Antibody Fv design against an Hpt domain-containing protein

The binder covers a mostly helical surface of an Hpt domain-containing protein from Gammaproteobacteria, where acidic side chains lie beside a patch of isoleucine, phenylalanine, methionine and glycine. All structures and binding effects here come from modelling, and none is an experimental finding.

Target sequence: EAVFEEAGTPAEETVPAAPAPAPGRELDEEMVSIFLEEAVDILESAGQALAQWQAEPGALSSRSALQRDLHTLKGGARMAEIAEIGDLAHELEALYE

Starting antibody Fv: VH: DVQLQESGPSLVKPSQTLSLTCSVTGDATGMFYWSWIRKFPGNRLEYMGYVRLRGKTSYNPSLKSRISITRDTSKNQYYLDLNSVTTEDTATYYCANLVYNYWGQGTLVTVSA VL: DIVLTQSPATLSVTPGNSVSLSCRASQSISNKLHWYQQKSHESPRLLIKYASTLESGIPSRFRGRGRGTRFRLSINSVETEDFGMYFCQQREQPPYTFGGGTKLEIK

Predicted complex (target, then binder):
Amino acid sequence: EAVFEEAGTPAEETVPAAPAPAPGRELDEEMVSIFLEEAVDILESAGQALAQWQAEPGALSSRSALQRDLHTLKGGARMAEIAEIGDLAHELEALYE
Amino acid sequence: DVQLQESGPSLVKPSQTLSLTCSVTGDATGMFYWSWIRKFPGNRLEYMGYVRLRGKTSYNPSLKSRISITRDTSKNQYYLDLNSVTTEDTATYYCANLVYNYWGQGTLVTVSA
Amino acid sequence: DIVLTQSPATLSVTPGNSVSLSCRASQSISNKLHWYQQKSHESPRLLIKYASTLESGIPSRFRGRGRGTRFRLSINSVETEDFGMYFCQQREQPPYTFGGGTKLEIK
């Protein structure tokens, strides 16, 4: 058998393979999808921590939980290159210090 | 800069549980899932599973009854437990973050009486 | 599980020649196919992500093509450091399976 396979006269993958010029770079779909799924959970947790802190202002564990959640949201958004969310989380993190 | 390091015993007896730790150093904030992969002596790679931020897991069905992947967020460590091992579980084990392309150096675990 | 079948199992080549490695998926995985190189005693090294995107730091002699169920990795003008194992991995759905590998060795 030759170095590459000829059984793969490719009928299906290439129609119509030629029409689109390469677009600009895409955001990494996997990174964004994973971030968005985790962000929902992070925001739910942050909301609960904020509510508990509002109800009991001396609850340092609630404040710490909120700060951790915002830090995680910021990190995830920046790693996925969603700057708007990263910048917002950064501002919220600074606000609650 | 993120670094991953596997640790644990290099020799495990059949029928016991293989337990490994992946220690992550550096700023991995925002890296949400961590995988375990193993390489058998014949150079075959097997994806074992992952654990995500809130402890959610996905396991290879071939290992489902024997595998557990967990994390300790306070230590930034990720754990692999593989129960009831046999000599066929002899392999080099890797932890990895596949999304951001970080791999540990791997640790060889031999299962032998 | 999505099965990835790599061929050939072993490929012998004289440095300077070009080669092509095949990976076929048991069902469509869109472009969610990644290529790795693994040399003895090293961790897998990502070469190509999303079927055709070259990872930063990887030489341009590596090229990936394909979509759906048929994928190829080409190495133009193989160099001595290119010998080792090559694996495809799909990330369409868990478990994120690997192909059985192609060993690239000196002829």

Numbering runs sequentially along each chain shown. Each round alters the parent sequence, meaning the best design so far.

Round 1 combines heavy-chain p.Thr29Ser + p.Tyr33Gly with light-chain p.Tyr50Glu. Thr29 rests on target His71, Tyr33 touches target Glu30 and Ile34, and Tyr50 hydrogen-bonds to target Asp28 and the Glu30 backbone. Versus the parent sequence, the variant is predicted to bind about equally well, and it is not kept. In a shifted pose, Ser29 grazes target Met79, Gly33 loses contact, and Glu50 brings negative charge near target Asp28 and Glu30. New packing by heavy-chain Phe32 on target Met31 and Ala80 may compensate, though it loses other contacts.

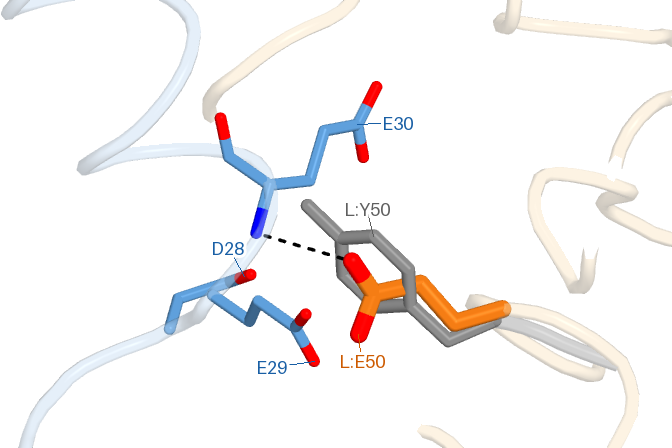
Light-chain p.Tyr50Glu near target Asp28, Glu29 and Glu30, with the old side chain gray, the new one orange and target residues blue. Dashes in these pictures mark polar contacts in a single prediction; the discussion ignores those that don't recur across predictions.

Round 2 makes light-chain p.Arg91Gln in CDR-L3, where the arginine forms a salt bridge with target Glu30. With this change present, the binder's hold is predicted to loosen, so it is dropped. The variant cannot be placed reliably. Glutamine is polar but neutral, which suggests that the positive charge matters here.

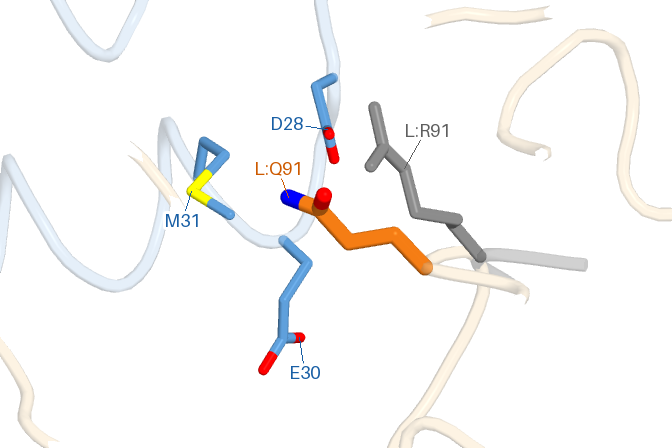
Light-chain p.Arg91Gln with target Asp28, Glu30 and Met31.

Round 3 makes heavy-chain p.Gly30Asn + p.Tyr33Val + p.Tyr100Trp. Gly30 skims target Gly75, Gly76 and Met79, Tyr33 meets target Glu30 and Ile34, and Tyr100 lies against target Met31 and Met79. Carrying these, the binder is expected to attach less firmly, and the parent sequence stays. No dependable pose emerges. Crowding by asparagine or tryptophan is plausible, as is the loss of the Tyr33 contacts.

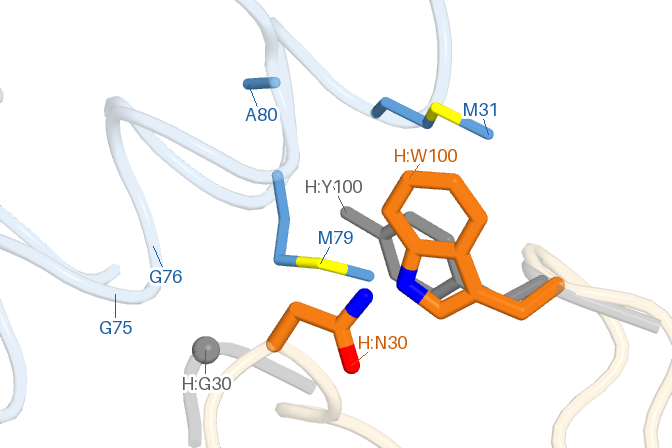
Heavy-chain p.Gly30Asn + p.Tyr100Trp with target Met31, Gly75, Gly76 and Met79.

Round 4 makes heavy-chain p.Thr29Ala + p.Phe32Arg + p.Tyr100Asp. Thr29 touches target His71, Tyr100 covers target Met31 and Met79, and Phe32 nestles among target Ile34, Phe35, Glu38, Ile42, Thr72 and Gly76. Against the parent sequence, predicted binding is worse, and the set is discarded. The binder's placement is uncertain. Swapping aromatic rings for charges on largely nonpolar surface probably costs packing, though the changes cannot be separated.

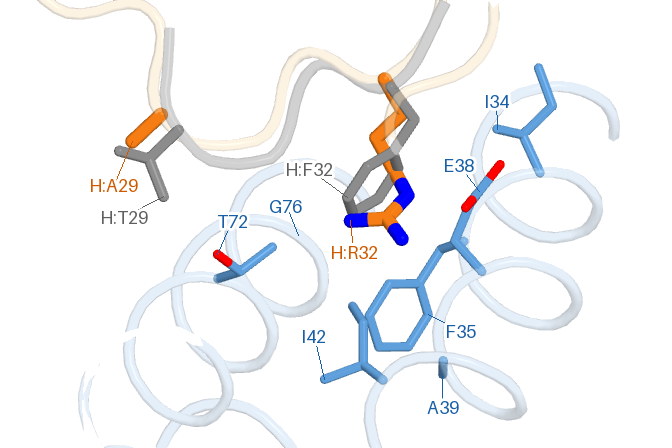
Heavy-chain p.Thr29Ala + p.Phe32Arg with target Ile34, Phe35, Glu38 and Thr72.

Round 5 makes heavy-chain p.Tyr33His in CDR-H1, where tyrosine hydrogen-bonds to target Glu30 and leans on Ile34. Provided histidine is present, the modelled hold tightens, and this becomes the parent sequence. His33 keeps the Ile34 contact but lacks the hydrogen bond, while heavy-chain Phe32 leaves target Ile42. The contacts do not explain the gain; the smaller ring may suit the shifted pose.

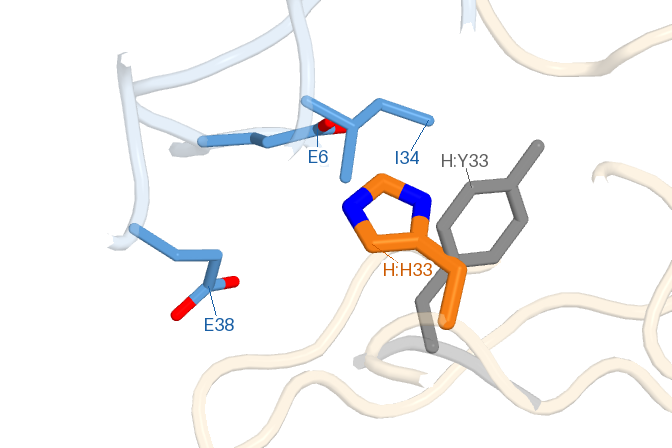
Heavy-chain p.Tyr33His with target Ile34 and Glu38.

Round 6 makes heavy-chain p.Thr29Leu, replacing a threonine that now only brushes target His71, Thr72, Gly75 and Met79. With leucine, the binder is predicted to attach about as firmly, and the change is not adopted. The pose moves and Leu29 settles against target His71 and Gly75, but this extra packing apparently adds little.

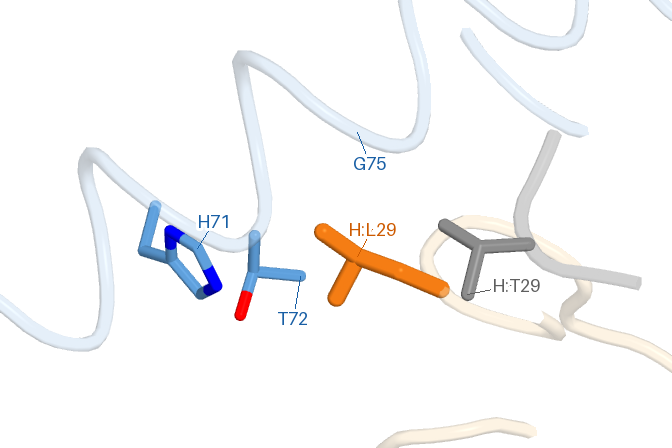
Heavy-chain p.Thr29Leu with target His71, Thr72 and Gly75.

Round 7 joins heavy-chain p.Phe32Leu + p.Tyr100Thr to light-chain p.Lys32Thr. Phe32 occupies the patch around target Phe35, Tyr100 lies on target Met31 and Met79, and Lys32 has no lasting contact in this parent sequence. By comparison, the variant is computed to bind far worse and is set aside. Its position is unresolved. Leucine and threonine may be too small to replace the rings, but no single change can be blamed.

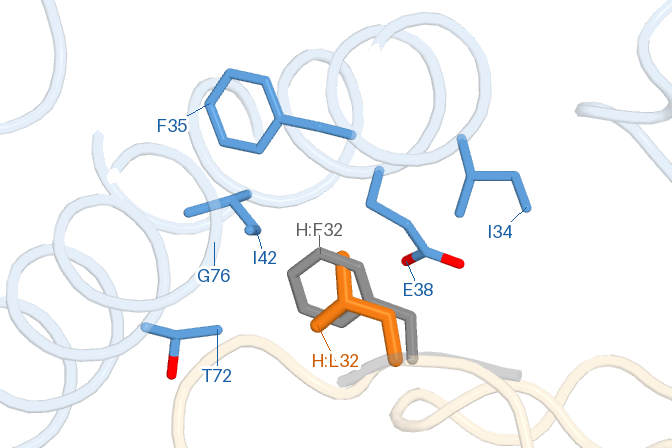
Heavy-chain p.Phe32Leu with target Ile34, Phe35, Thr72 and Gly76.

Round 8 makes heavy-chain p.Met31Ile + p.Arg54Phe + p.Val99Tyr. Met31 touches target Met79, Arg54 in CDR-H2 pairs with target Asp69, and Val99 in CDR-H3 meets target Glu30, Met31 and Ile34. With all three present, the predicted grip tightens, and they enter the parent sequence. Ile31 retains target Met79, Tyr99 covers target Glu30 and Ile34, and Phe54 trades the salt bridge for packing on target Asp41, Ile42 and Ser45. In the shifted pose, heavy-chain Arg52 gains a hydrogen bond to the target Glu37 backbone, and the heavy-chain Leu53 backbone bonds to target Glu38. A closer CDR-H2 fit may explain the gain, but the credit belongs to the set.

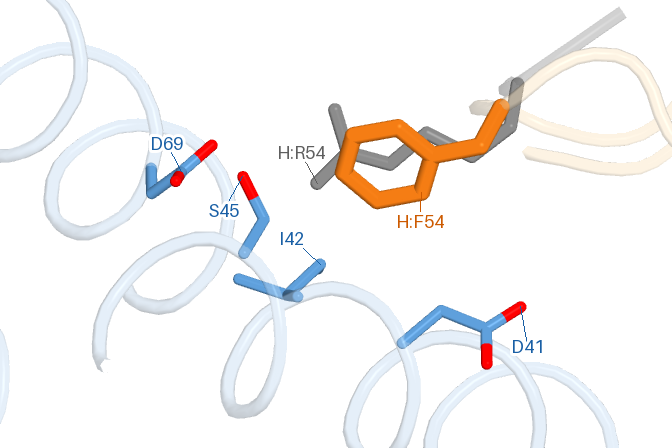
Heavy-chain p.Arg54Phe with target Asp41, Ile42, Ser45 and Asp69.

Round 9 combines heavy-chain p.Thr29Leu + p.Asn101Asp with light-chain p.Pro94Phe. Thr29 rests on target His71, while Asn101 and Pro94 have no stable target contact. Carrying these, the binder is expected to attach more firmly, and all three are carried forward. The pose shifts and Leu29 reaches target His71 and Gly75, while Asp101 and Phe94 still lack steady contacts. Since leucine alone made little difference earlier, an indirect effect on the loops is possible, but the contacts leave the cause open.

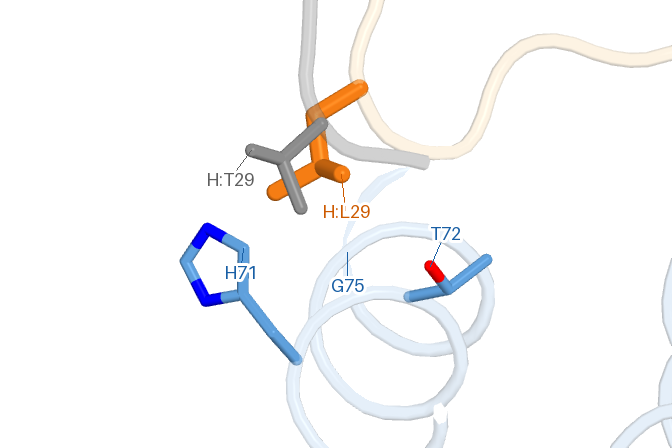
Heavy-chain p.Thr29Leu with target His71, Thr72 and Gly75.

Round 10 makes heavy-chain p.Arg52Lys. The arginine forms salt bridges with target Glu37, Glu38 and Asp41 and hydrogen-bonds to the Glu37 backbone. Versus the parent sequence, predicted binding is about equal, so arginine stays. Lys52 still pairs with target Glu37 and Asp41, though the other bonds go, as do those from heavy-chain His33 to target Glu37 and heavy-chain Lys56 to target Asp41. A long, positive side chain seems sufficient here.

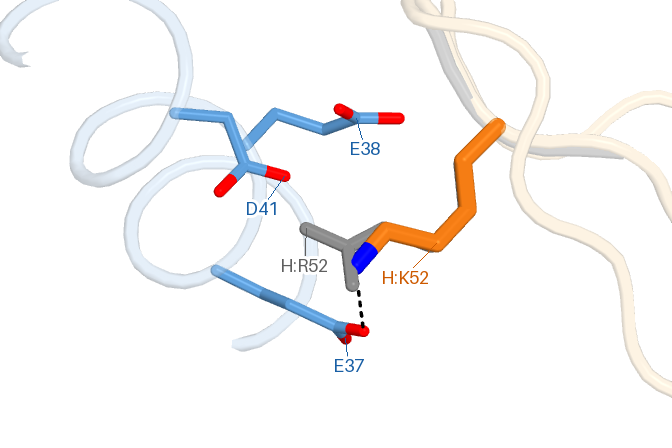
Heavy-chain p.Arg52Lys with target Glu37, Glu38 and Asp41.

Round 11 makes heavy-chain p.Phe32Asn, replacing the ring held among target Ile34, Phe35, Glu38, Thr72 and Gly76. With asparagine present, the modelled hold loosens sharply, and the change is rejected. No trustworthy arrangement is found. A short polar amide probably cannot fill the nonpolar space that the ring occupies.

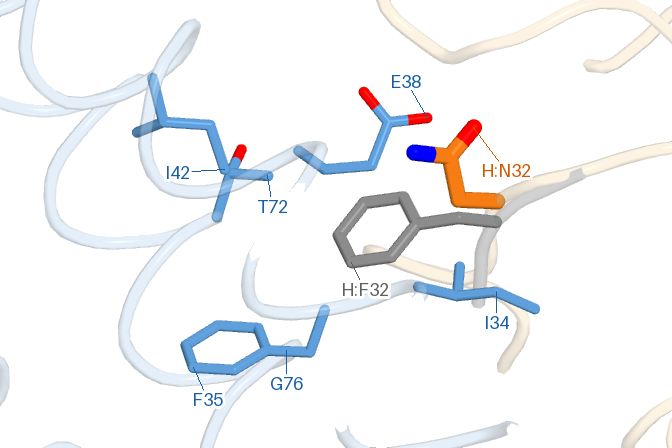
Heavy-chain p.Phe32Asn with target Ile34, Phe35, Glu38, Thr72 and Gly76.

Round 12 makes heavy-chain p.Ile31Phe + p.His33Ile + p.Phe54Ser. Ile31 touches target Met79, His33 rests on target Ile34 and hydrogen-bonds to Glu37, and Phe54 covers target Asp41, Ile42 and Ser45. So altered, the binder is predicted to attach much less firmly, and none is kept. The pose shifts: Phe31 loses contact, Ile33 meets target Met31 and Ile34, and Ser54 hydrogen-bonds to target Glu38. These new contacts apparently cannot replace the lost packing and the bonds to target Glu37, including heavy-chain Arg52's to its backbone.

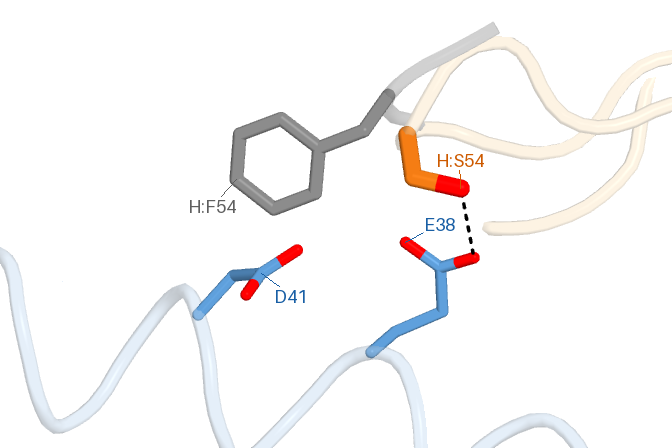
Heavy-chain p.Phe54Ser with target Glu38 and Asp41.

Round 13 joins heavy-chain p.Gly30Gln + p.Tyr99Leu to light-chain p.Lys49Asn. Gly30 skims the helix around target Gly75, Tyr99 lies on target Glu30, Met31 and Ile34, and the framework residue Lys49 pairs with target Asp28. Relative to the parent sequence, computed binding is far worse, and the set is dropped. Gln30 hydrogen-bonds to target His71 and Leu99 keeps the same partners, but Asn49 has no salt bridge. Heavy-chain Leu29, Ile31 and His33 also lose contacts as the pose moves, so both lost charge and a displaced CDR-H1 may contribute.

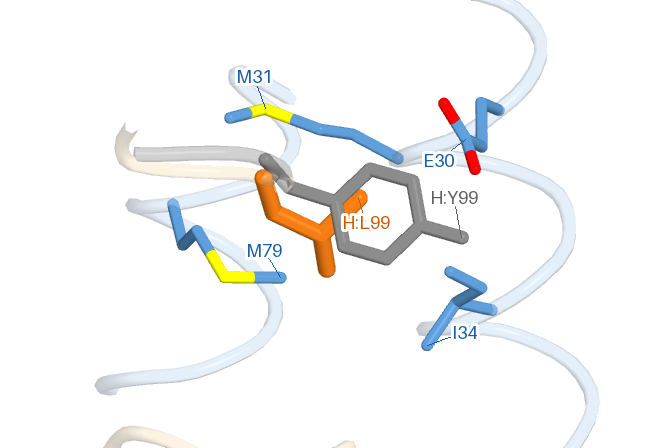
Heavy-chain p.Tyr99Leu with target Glu30, Met31, Ile34 and Met79.

Round 14 makes heavy-chain p.Ile31Tyr, where isoleucine sits against target Met79. With tyrosine present, the hold is expected to loosen, so isoleucine remains. Tyr31 touches the same methionine, leaving the loss unexplained by contacts. A bulky ring may fit this spot less well than an aliphatic chain.

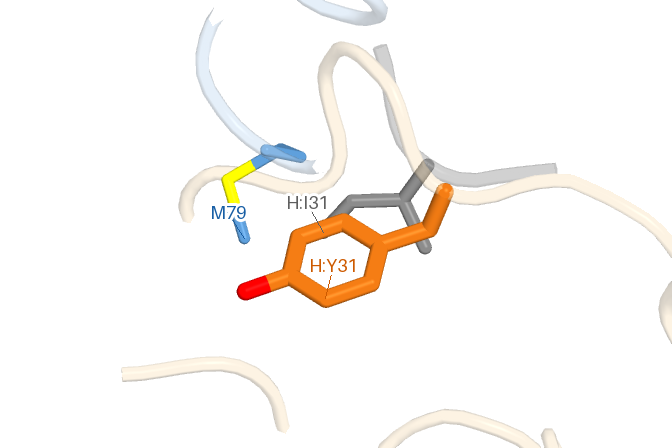
Heavy-chain p.Ile31Tyr with target Met79.

Round 15 makes heavy-chain p.Phe32Lys, at the ring bordered by target Ile34, Phe35, Glu38, Thr72 and Gly76. Carrying lysine, the binder is predicted to attach far less firmly, and phenylalanine stays. The model cannot settle on a pose. Although target Glu38 offers an opposite charge, this site seems to need a broad hydrophobic ring, consistent with the other replacements.

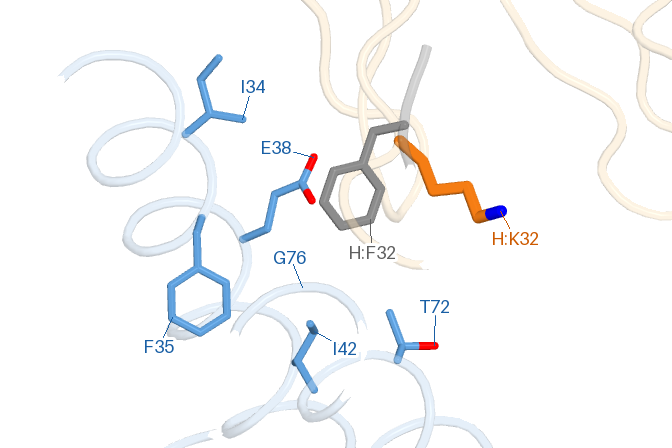
Heavy-chain p.Phe32Lys with target Ile34, Phe35, Glu38, Thr72 and Gly76.

Round 16 combines heavy-chain p.Leu29Met + p.Gly30Arg with light-chain p.Arg91Asn. Leu29 lies on target His71 and Gly75, Gly30 skims the same helix, and Arg91 pairs with target Glu30. Versus the parent sequence, predicted binding is far worse, and the variant is discarded. Its placement is unreliable. Losing the Arg91 charge echoes round 2, and arginine at heavy-chain position 30 may add crowding.

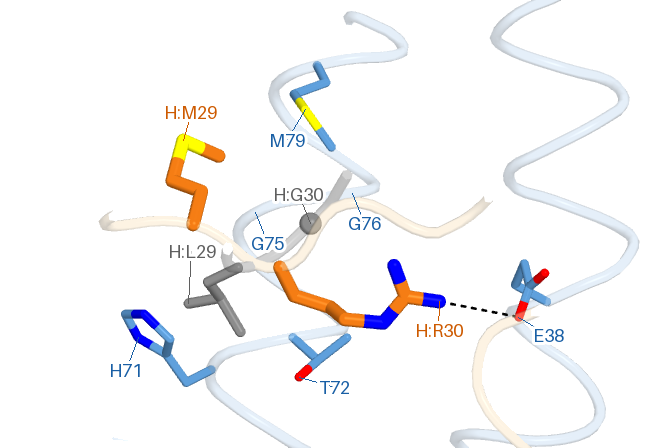
Heavy-chain p.Leu29Met + p.Gly30Arg with target His71, Thr72, Gly75 and Met79.

The best design comes from round 9, with heavy-chain p.Thr29Leu + p.Met31Ile + p.Tyr33His + p.Arg54Phe + p.Val99Tyr + p.Asn101Asp and light-chain p.Pro94Phe. It is predicted to bind far better than the start, with moderate confidence in its interface.

Final sequence: VH: DVQLQESGPSLVKPSQTLSLTCSVTGDALGIFHWSWIRKFPGNRLEYMGYVRLFGKTSYNPSLKSRISITRDTSKNQYYLDLNSVTTEDTATYYCANLYYDYWGQGTLVTVSA VL: DIVLTQSPATLSVTPGNSVSLSCRASQSISNKLHWYQQKSHESPRLLIKYASTLESGIPSRFRGRGRGTRFRLSINSVETEDFGMYFCQQREQFPYTFGGGTKLEIK

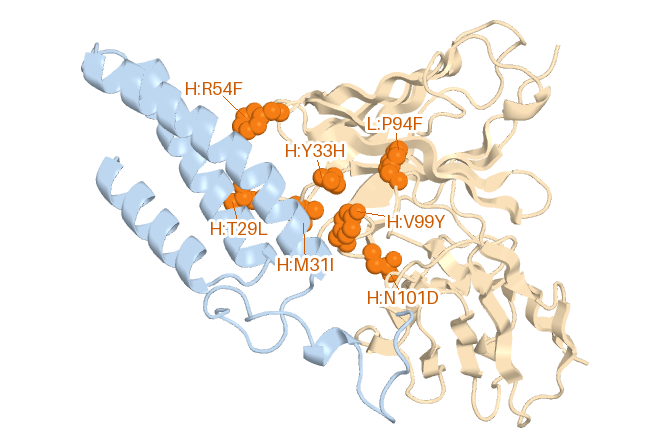
The whole final complex, with the target pale blue, the binder pale orange and side chains that differ from the start as orange spheres.

The predictions favor a hydrophobic center flanked by positive charges. Heavy-chain Phe32 supplies the ring beside target Ile34 and Phe35, light-chain Arg91 pairs with target Glu30, and arginine or lysine at heavy-chain position 52 meets target Glu37 and Asp41. They also favor histidine over tyrosine at heavy-chain position 33, and isoleucine over tyrosine at 31, against target Met79. Support for heavy-chain Phe54, Tyr99 and Tyr100 as packing rings, and for light-chain Lys49 opposite target Asp28, comes only from combined changes.

The predictions argue against polar or charged replacements for heavy-chain Phe32 and against neutralizing light-chain Arg91. More tentatively, they favor leaving heavy-chain Gly30 small, since every set that enlarges it is predicted to bind worse.